The target is an Asp/Glu/hydantoin racemase from the Terrabacteria group.

Target sequence: MNQTTRTIGVLHTGAFLTSNFNELFAEILPDYAVANVVDESLIQRTIEAGHLTARTRRRVAQHLFCLEDLGVEALLVTCSSIGPAVDATRPMLEVPALRVDAAMAARAVSIGPRIGVLATLETTLAPTATMIREQATAVGADVTVDERVCEGAYEAVKSGDVERHDLIVSQGLEDLASKVDVVVLSQASMARSAELLESLGNLPPILTSPRLGVEALRDLLTEAP

Starting binder sequence: MKKISQIIVIFFYFDDDDDDDDDDWIYVYIIFRNDDGDEKKIILKVQDLSDFIAILKIIFKKL

The predicted pose of the binder on its target:
Amino acid sequence: MNQTTRTIGVLHTGAFLTSNFNELFAEILPDYAVANVVDESLIQRTIEAGHLTARTRRRVAQHLFCLEDLGVEALLVTCSSIGPAVDATRPMLEVPALRVDAAMAARAVSIGPRIGVLATLETTLAPTATMIREQATAVGADVTVDERVCEGAYEAVKSGDVERHDLIVSQGLEDLASKVDVVVLSQASMARSAELLESLGNLPPILTSPRLGVEALRDLLTEAP
Amino acid sequence: MKKISQIIVIFFYFDDDDDDDDDDWIYVYIIFRNDDGDEKKIILKVQDLSDFIAILKIIFKKL
């Protein structure tokens, strides 16, 4: 292992996410270099198949092994749709591997029993909802999970139409907010929209994964010798 | 020499107009950024991920 530079490894499924996470890493983990891998085929193939396929899980594992071989101290995966592949790969890794939305899920359960999940992709909803229910079971909490897809928003952000993405997400939040104690934005790409949503007033807490996920990574690195 | 703070590796998969379909090329776009924000960019065209990993390890050792 190369000990001259402390490095974390990150796997993304969208190039547009790297700048947001890079800012968080510079703020929260300034002493670490960051090795980013971006493979958009992972999410593209998952959308096409309607679920996370074995071939895609294998490719996720290959990327994580590659990052481990570079000598990273820990791994972060920023896509909710491929998160179950992280769980499947973790037993074969010698470094910790985190799903970016795990800390967000734990926080949602701690806030209240009626949890709304807002996604721009159907393939993100189930892994996020499952993670929330697993966290609730682990702490003995009874929760209800209300799952919603913002149709059209993912296509908008992929085409660069950020305003249309934010509008669709805002509309989905408005429909959900009065029915729940907390709203989870299931995709890291939705984090920027959260600031716009705060202006709506009288909303339940709205959770996003990027900051909470990077803070969880920091906490892991400072407690693991 | 300036310390490298980030590496960004972007995978692209292209069907290179070949009707055989299993000869897809992998383009790998690698960006190195130091603490001052200076960037160096490398583009690789490979057919085998093992070749890419070997190349990346050589480049990464310069961190």

All structures and binding effects described here are computed predictions, not laboratory measurements.

## Trial 1

What happens when I7N and Y13D are made in the first strand of the starting binder?

Result: The variant is a poorer predicted binder. Originally, binder I7 pairs its backbone with target V34 and N36, while binder Y13 hydrogen bonds to target D39 and R59 and rests against S41. The variant cannot be placed reliably. An aspartate near target D39 may be repelled, but neither edit is tested alone. The starting design remains the incumbent, the best so far.

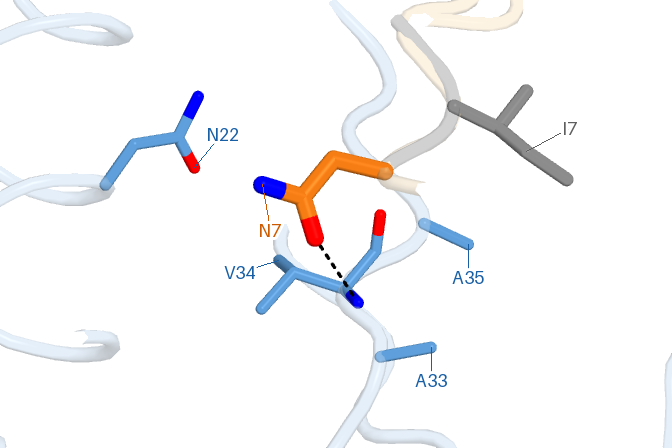
Binder edit I7N is shown with the old side chain in gray, the new one in orange, and target N22, A33, V34 and A35 in blue. These views use one predicted model apiece and draw its polar contacts as dashes; the discussion ignores those that don't recur across predictions.

## Trial 2

How does the binder fare with I7V in its first strand and K57A in its helix?

Result: The predicted effect is about neutral, and the incumbent stays. Valine, branched and nonpolar like isoleucine, keeps the backbone bonds to target V34 and N36. Alanine gives up the lysine's salt bridge to target D69 and only grazes L70. New contacts elsewhere, including a salt bridge from binder D22 to target R55, may compensate.

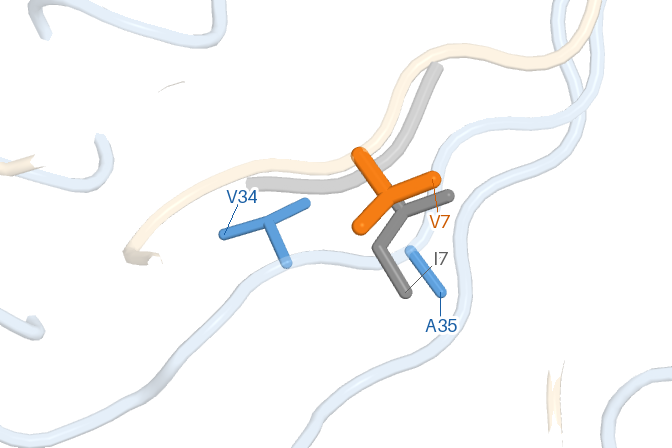
Binder edit I7V appears beside target V34 and A35.

## Trial 3

What follows from F11D in the first strand together with F60V in the helix?

Result: The pair is predicted to destabilize the complex and is dropped. In the incumbent, binder F11 lies against target V37, D39 and H63, and binder F60 against target L70. No dependable placement emerges for the variant. Both edits remove an aromatic ring, and a negative charge near target D39 plausibly adds to the cost.

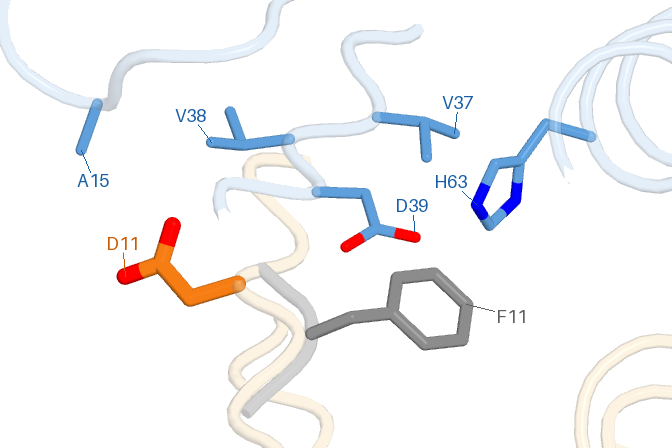
Binder edit F11D is drawn with target A15, V37, V38, D39 and H63.

## Trial 4

What do the strand edit F11S and the helix edit L56M do together?

Result: They are computed to be unfavorable, so neither is kept. The variant's position on the target is uncertain. Serine is probably too small and polar to cover target V37 and H63 as phenylalanine does, although replacing the leucine that meets target L70 could also matter.

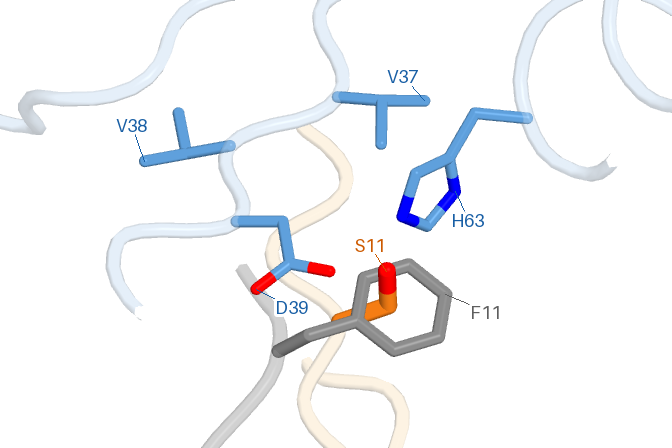
Target V37, V38, D39 and H63 are shown around binder edit F11S.

## Trial 5

How does F11M in the first strand, combined with F52L in the helix, compare with the incumbent?

Result: Predicted binding is essentially unchanged, and the edits are not adopted. Methionine preserves the backbone bond to target V38 and the packing against D39 and H63, though not against V37. Binder residue 52 has no lasting target contact in either form. A long nonpolar side chain therefore seems able to stand in for the ring at position 11.

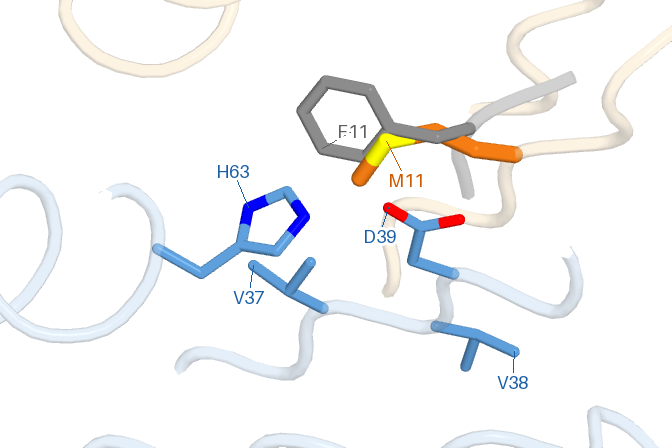
Binder edit F11M is shown with target V37, V38, D39 and H63.

## Trial 6

What is the effect of K3L in the binder's opening loop plus F11Y in its first strand?

Result: The predicted effect is negative, and the incumbent stands. Binder K3 only brushes target T5 beforehand, whereas binder F11 is well engaged. The variant yields no trustworthy arrangement to inspect. Tyrosine's added hydroxyl may fit poorly among target V37, D39 and H63, but a contribution from the loop edit cannot be excluded.

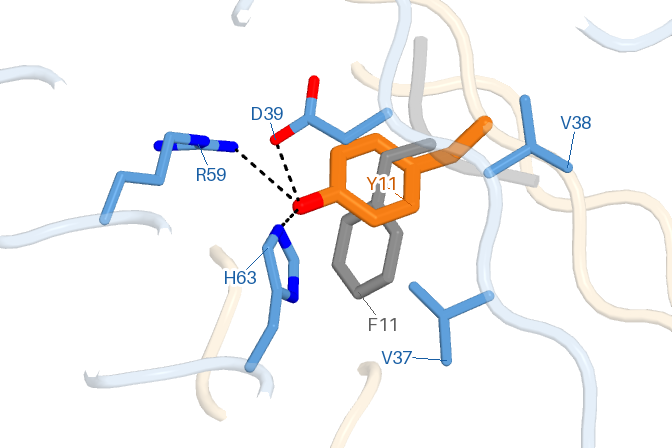
Binder edit F11Y appears with target V37, V38, D39, R59 and H63.

## Trial 7

What comes of I4G and S5G, where the opening loop joins the first strand?

Result: These edits are predicted to destabilize the complex and are discarded. In the incumbent, binder I4 lightly touches target A33, and binder S5 pairs its backbone with target V34. The variant has no reliable docking position. Consecutive glycines are very flexible and may fray the start of the strand.

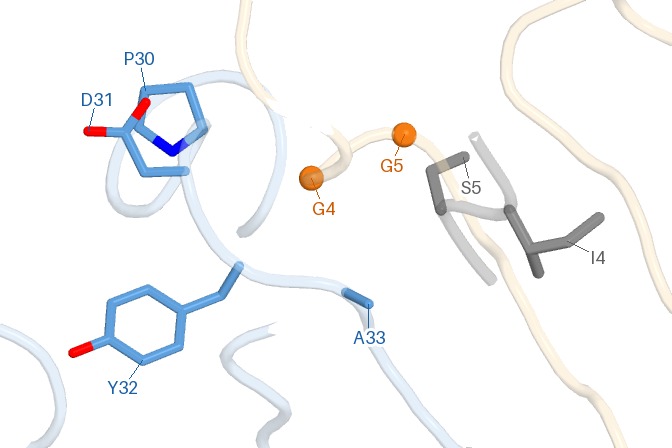
Binder edits S5G and I4G are drawn with target P30, D31, Y32 and A33.

## Trial 8

How do S5L and Y13T, toward opposite ends of the first strand, affect the design?

Result: This is a poorer predicted binder, so the incumbent is retained. Its contacts are too uncertain to describe. Threonine keeps a hydroxyl but probably lacks the reach that lets tyrosine bond to target D39 and R59. Leucine might separately disturb the backbone pairing with target V34.

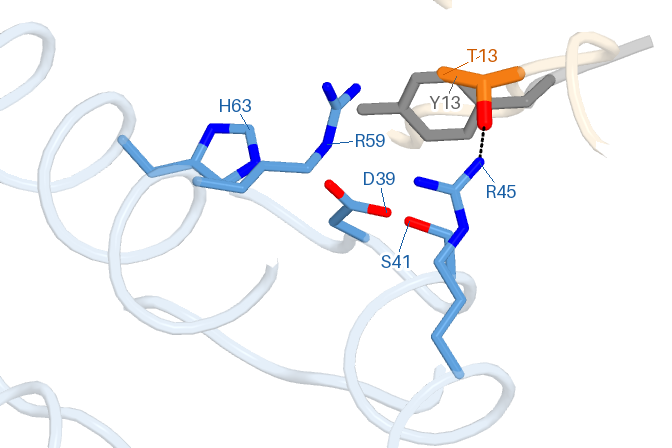
Binder edit Y13T is shown with target D39, S41, R45, R59 and H63.

## Trial 9

What happens when the first strand receives S5T and I8T?

Result: The pair is computed to be favorable, and both edits enter the incumbent. Binder T5 keeps the backbone bond to target V34. Binder T8 packs against target N36 as isoleucine does and adds a hydrogen bond to it. Elsewhere, binder F60 gains contact with target A35, while binder I7 loses a bond to N36 but stays paired with that target residue's backbone. Threonine's taste for strands and its hydroxyl may both help.

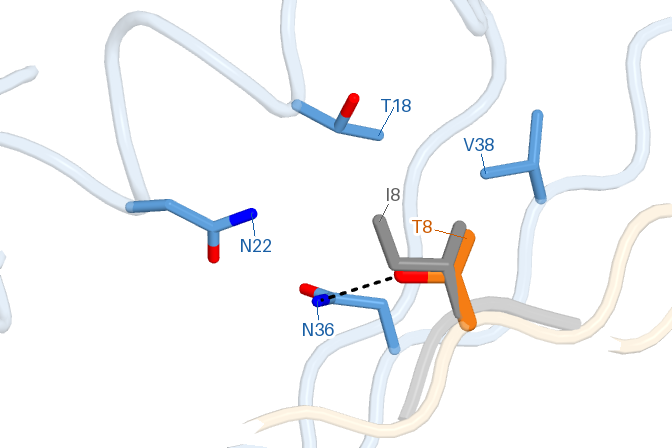
Target T18, N22, N36 and V38 are drawn around binder edit I8T.

## Trial 10

How does the incumbent respond to I7V in the first strand and L56I in the helix?

Result: The change is computed to be roughly neutral and is not carried forward. Valine again preserves the pairing with target V34 and N36. Binder L56 only skims target C66 and L70 in this incumbent, and isoleucine sits more firmly against L70. That closer contact brings no clear predicted gain.

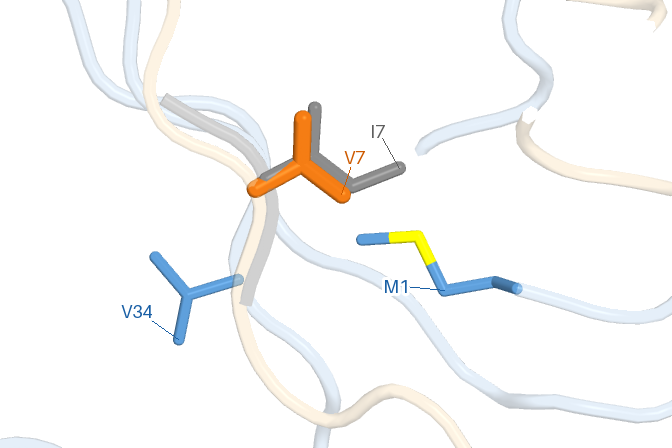
Binder edit I7V appears with target M1 and V34.

## Trial 11

What do V9I in the first strand and L56F in the helix bring about?

Result: They are predicted to stabilize the complex, and the variant becomes the incumbent. Binder I9 retains the backbone bonds to target N36 and V38 and adds packing against V37. Binder F56 settles against target L70, which leucine hardly reaches. Hydrogen bonds from binder T8 to target N36 and from binder Y13 to target R59 disappear, so fuller nonpolar packing may outweigh their loss.

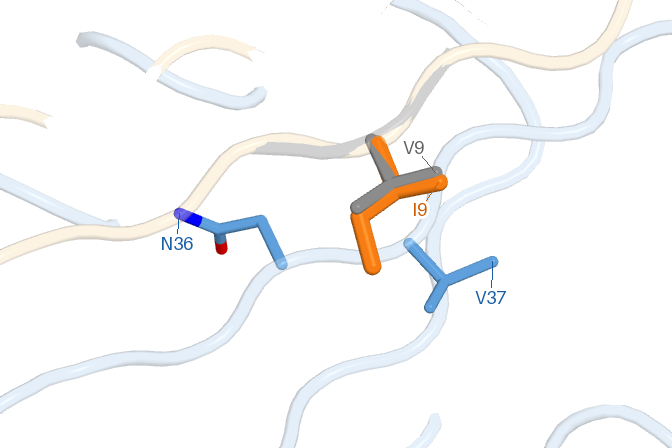
Binder edit V9I is shown beside target N36 and V37.

## Trial 12

What is the outcome of K3Q in the opening loop with Y13L in the first strand?

Result: The predicted effect is negative, and both edits are set aside. Binder Q3 gains a hydrogen bond to target T5. Leucine at position 13 still meets target S41 but loses tyrosine's hydrogen bond to D39 and its packing against D39 and R59. Those losses are the likelier cause, since leucine has no polar group to offer this charged patch.

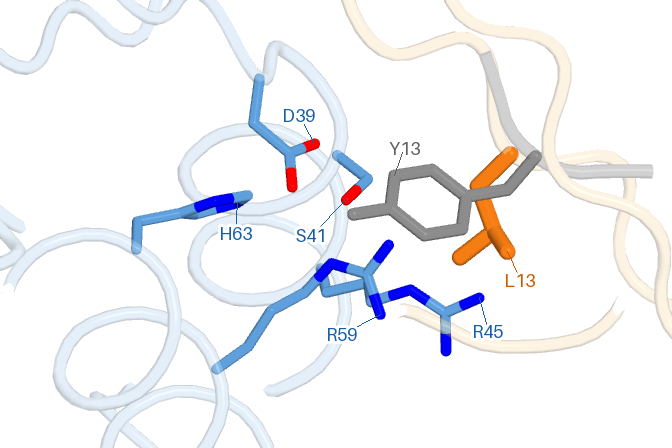
Binder edit Y13L is drawn with target D39, S41, R45, R59 and H63.

## Trial 13

How does the design fare with the strand edit Y13G and the loop edit D24R?

Result: The combination is computed to be unfavorable, leaving the incumbent in place. Glycine holds none of tyrosine's contacts with target D39, S41 and R59, and binder residue 24 makes no persistent target contact before or after. The binder shifts, and its F14 meets target R59, apparently without making up for the missing tyrosine.

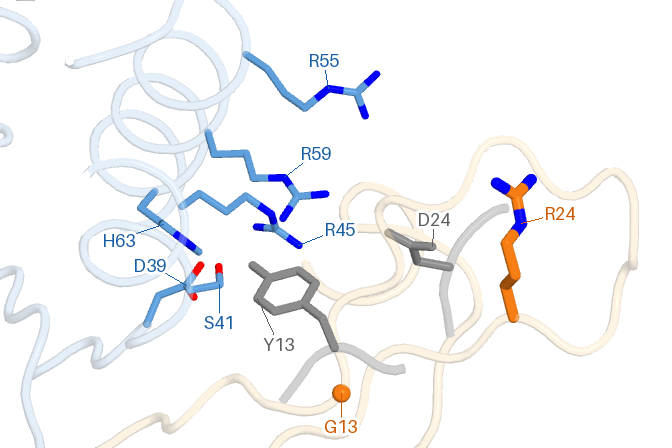
Binder edits Y13G and D24R appear with target D39, S41, R45, R55, R59 and H63.

## Trial 14

What happens with L49I and F60Y, toward opposite ends of the helix?

Result: The variant is a better predicted binder and takes over as incumbent. Binder I49 keeps leucine's contacts with target Q62 and H63 and also reaches R59. Binder Y60 loses phenylalanine's contact with target L70, which binder I53 now meets. The helix may be seated better overall, though neither edit can be credited alone.

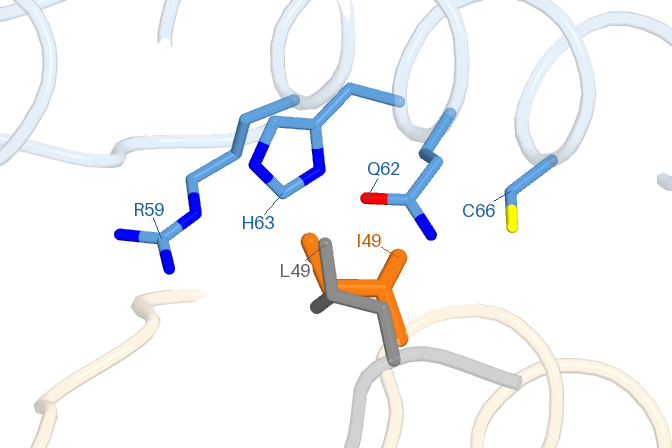
Binder edit L49I is shown with target R59, Q62, H63 and C66.

## Trial 15

What effect do V46I in the third strand and I53V in the helix have?

Result: The predicted effect is positive, and both edits are kept. Although smaller than isoleucine, binder V53 retains target C66 and L70 and adds D69, perhaps because the helix can approach more closely. Binder residue 46 has no sustained target contact either way, so any contribution from it is presumably through the binder's own fold.

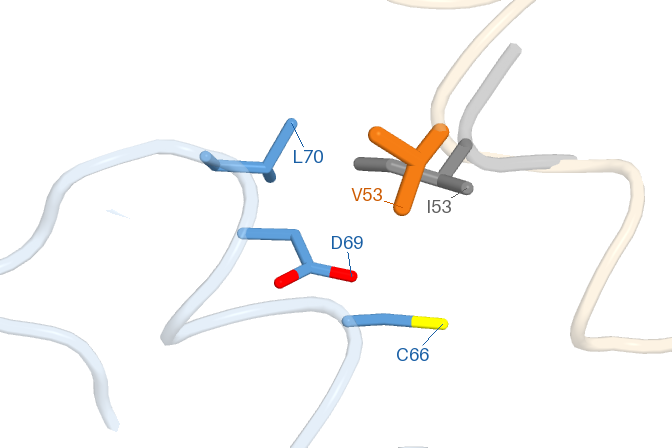
Target C66, D69 and L70 are drawn beside binder edit I53V.

## Trial 16

How do the helix edits F56M and Y60F change the picture?

Result: They are computed to be strongly unfavorable and are rejected. Methionine scarcely reaches target L70, where the ring of binder F56 rests in the incumbent. Binder residue 60 now meets target M1 as either tyrosine or phenylalanine. Binder V53 loses target D69 and L70, and binder K57 loses its hydrogen bond to the backbone of target D69. This suggests that the ring at position 56 helps seat the helix, though its role is not isolated.

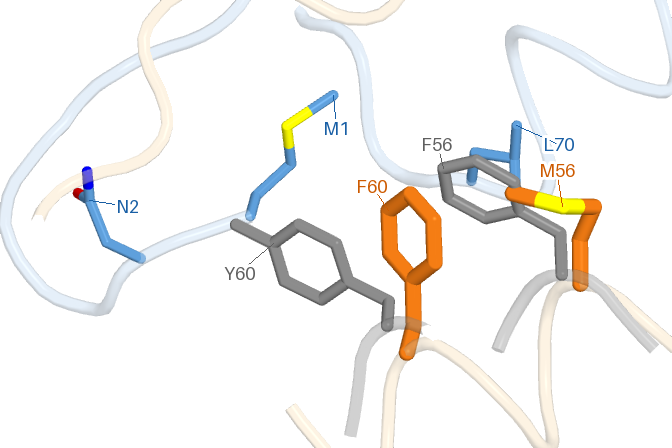
Binder edits Y60F and F56M are shown with target M1, N2 and L70.

## Trial 17

What follows from I7N in the first strand alongside F56V in the helix?

Result: The variant is a far poorer predicted binder, and the incumbent holds. Asparagine bonds to the backbone of target V34 but loses isoleucine's strand pairing and its packing against target M1 and A35. The binder slips, with its T8 taking over the pairing with target V34 and N36, and its T5 and I9 losing backbone bonds. Binder V56 still meets target L70, so the displaced strand seems the likelier cause.

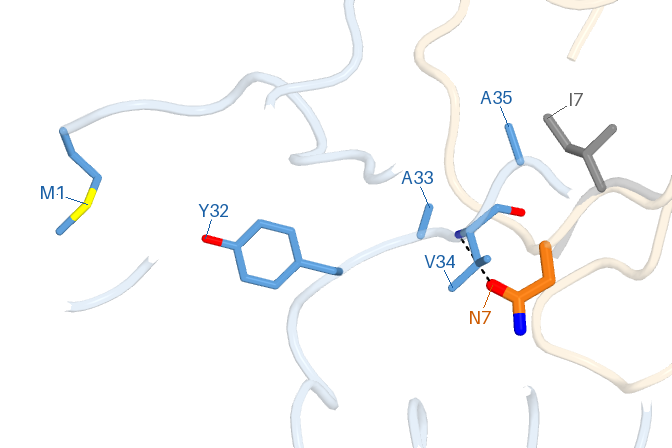
Binder edit I7N appears with target M1, Y32, A33, V34 and A35.

## Trial 18

What comes of D19G in a loop and K57R in the helix?

Result: The predicted effect is negligible, so neither edit is adopted. Binder residue 19 forms no steady target contact in either design. Arginine, long and positively charged like lysine, makes the same hydrogen bond to the backbone of target D69, which may explain the similar outcome.

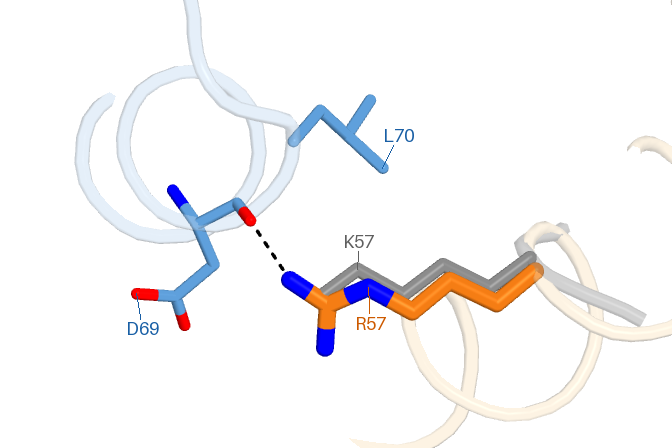
Binder edit K57R is drawn with target D69 and L70.

## The final design

The best design is the incumbent from trial 15, a far better predicted binder than the start, with a confidently modelled interface. It carries S5T, I8T, V9I, V46I, L49I, I53V, L56F and F60Y.

Final binder sequence: MKKITQITIIFFYFDDDDDDDDDDWIYVYIIFRNDDGDEKKIILKIQDISDFVAIFKIIYKKL

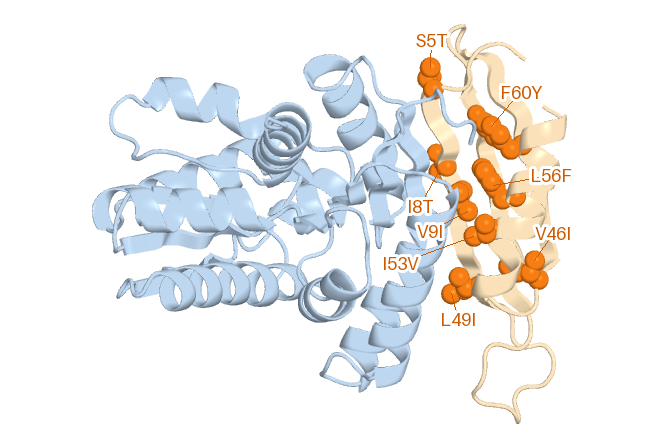
The whole final complex is shown with the target in pale blue, the binder in pale orange, and side chains that differ from the start as orange spheres.

## What this target wants

The predictions favor a binder strand that pairs with target V34, N36 and V38, backed by a helix covering target Q62, H63, C66, D69 and L70. Because the edits come in pairs, preferences at single positions are inferences.

Along the binder strand, they favor threonine at 5 and 8, isoleucine or valine at 7, and isoleucine at 9. Position 11 suits a large nonpolar side chain, phenylalanine or methionine, and position 13 suits tyrosine, which both packs and hydrogen bonds at target D39. On the binder helix, they favor isoleucine at 49, valine at 53, and phenylalanine at 56 against target L70, accompanied by tyrosine at 60. Position 57 appears tolerant, accepting lysine, arginine or alanine.

The predictions argue against glycines at binder positions 4 and 5, asparagine at 7, aspartate, serine or tyrosine at 11, smaller replacements for the tyrosine at 13, and trading the ring at 56 for methionine or valine.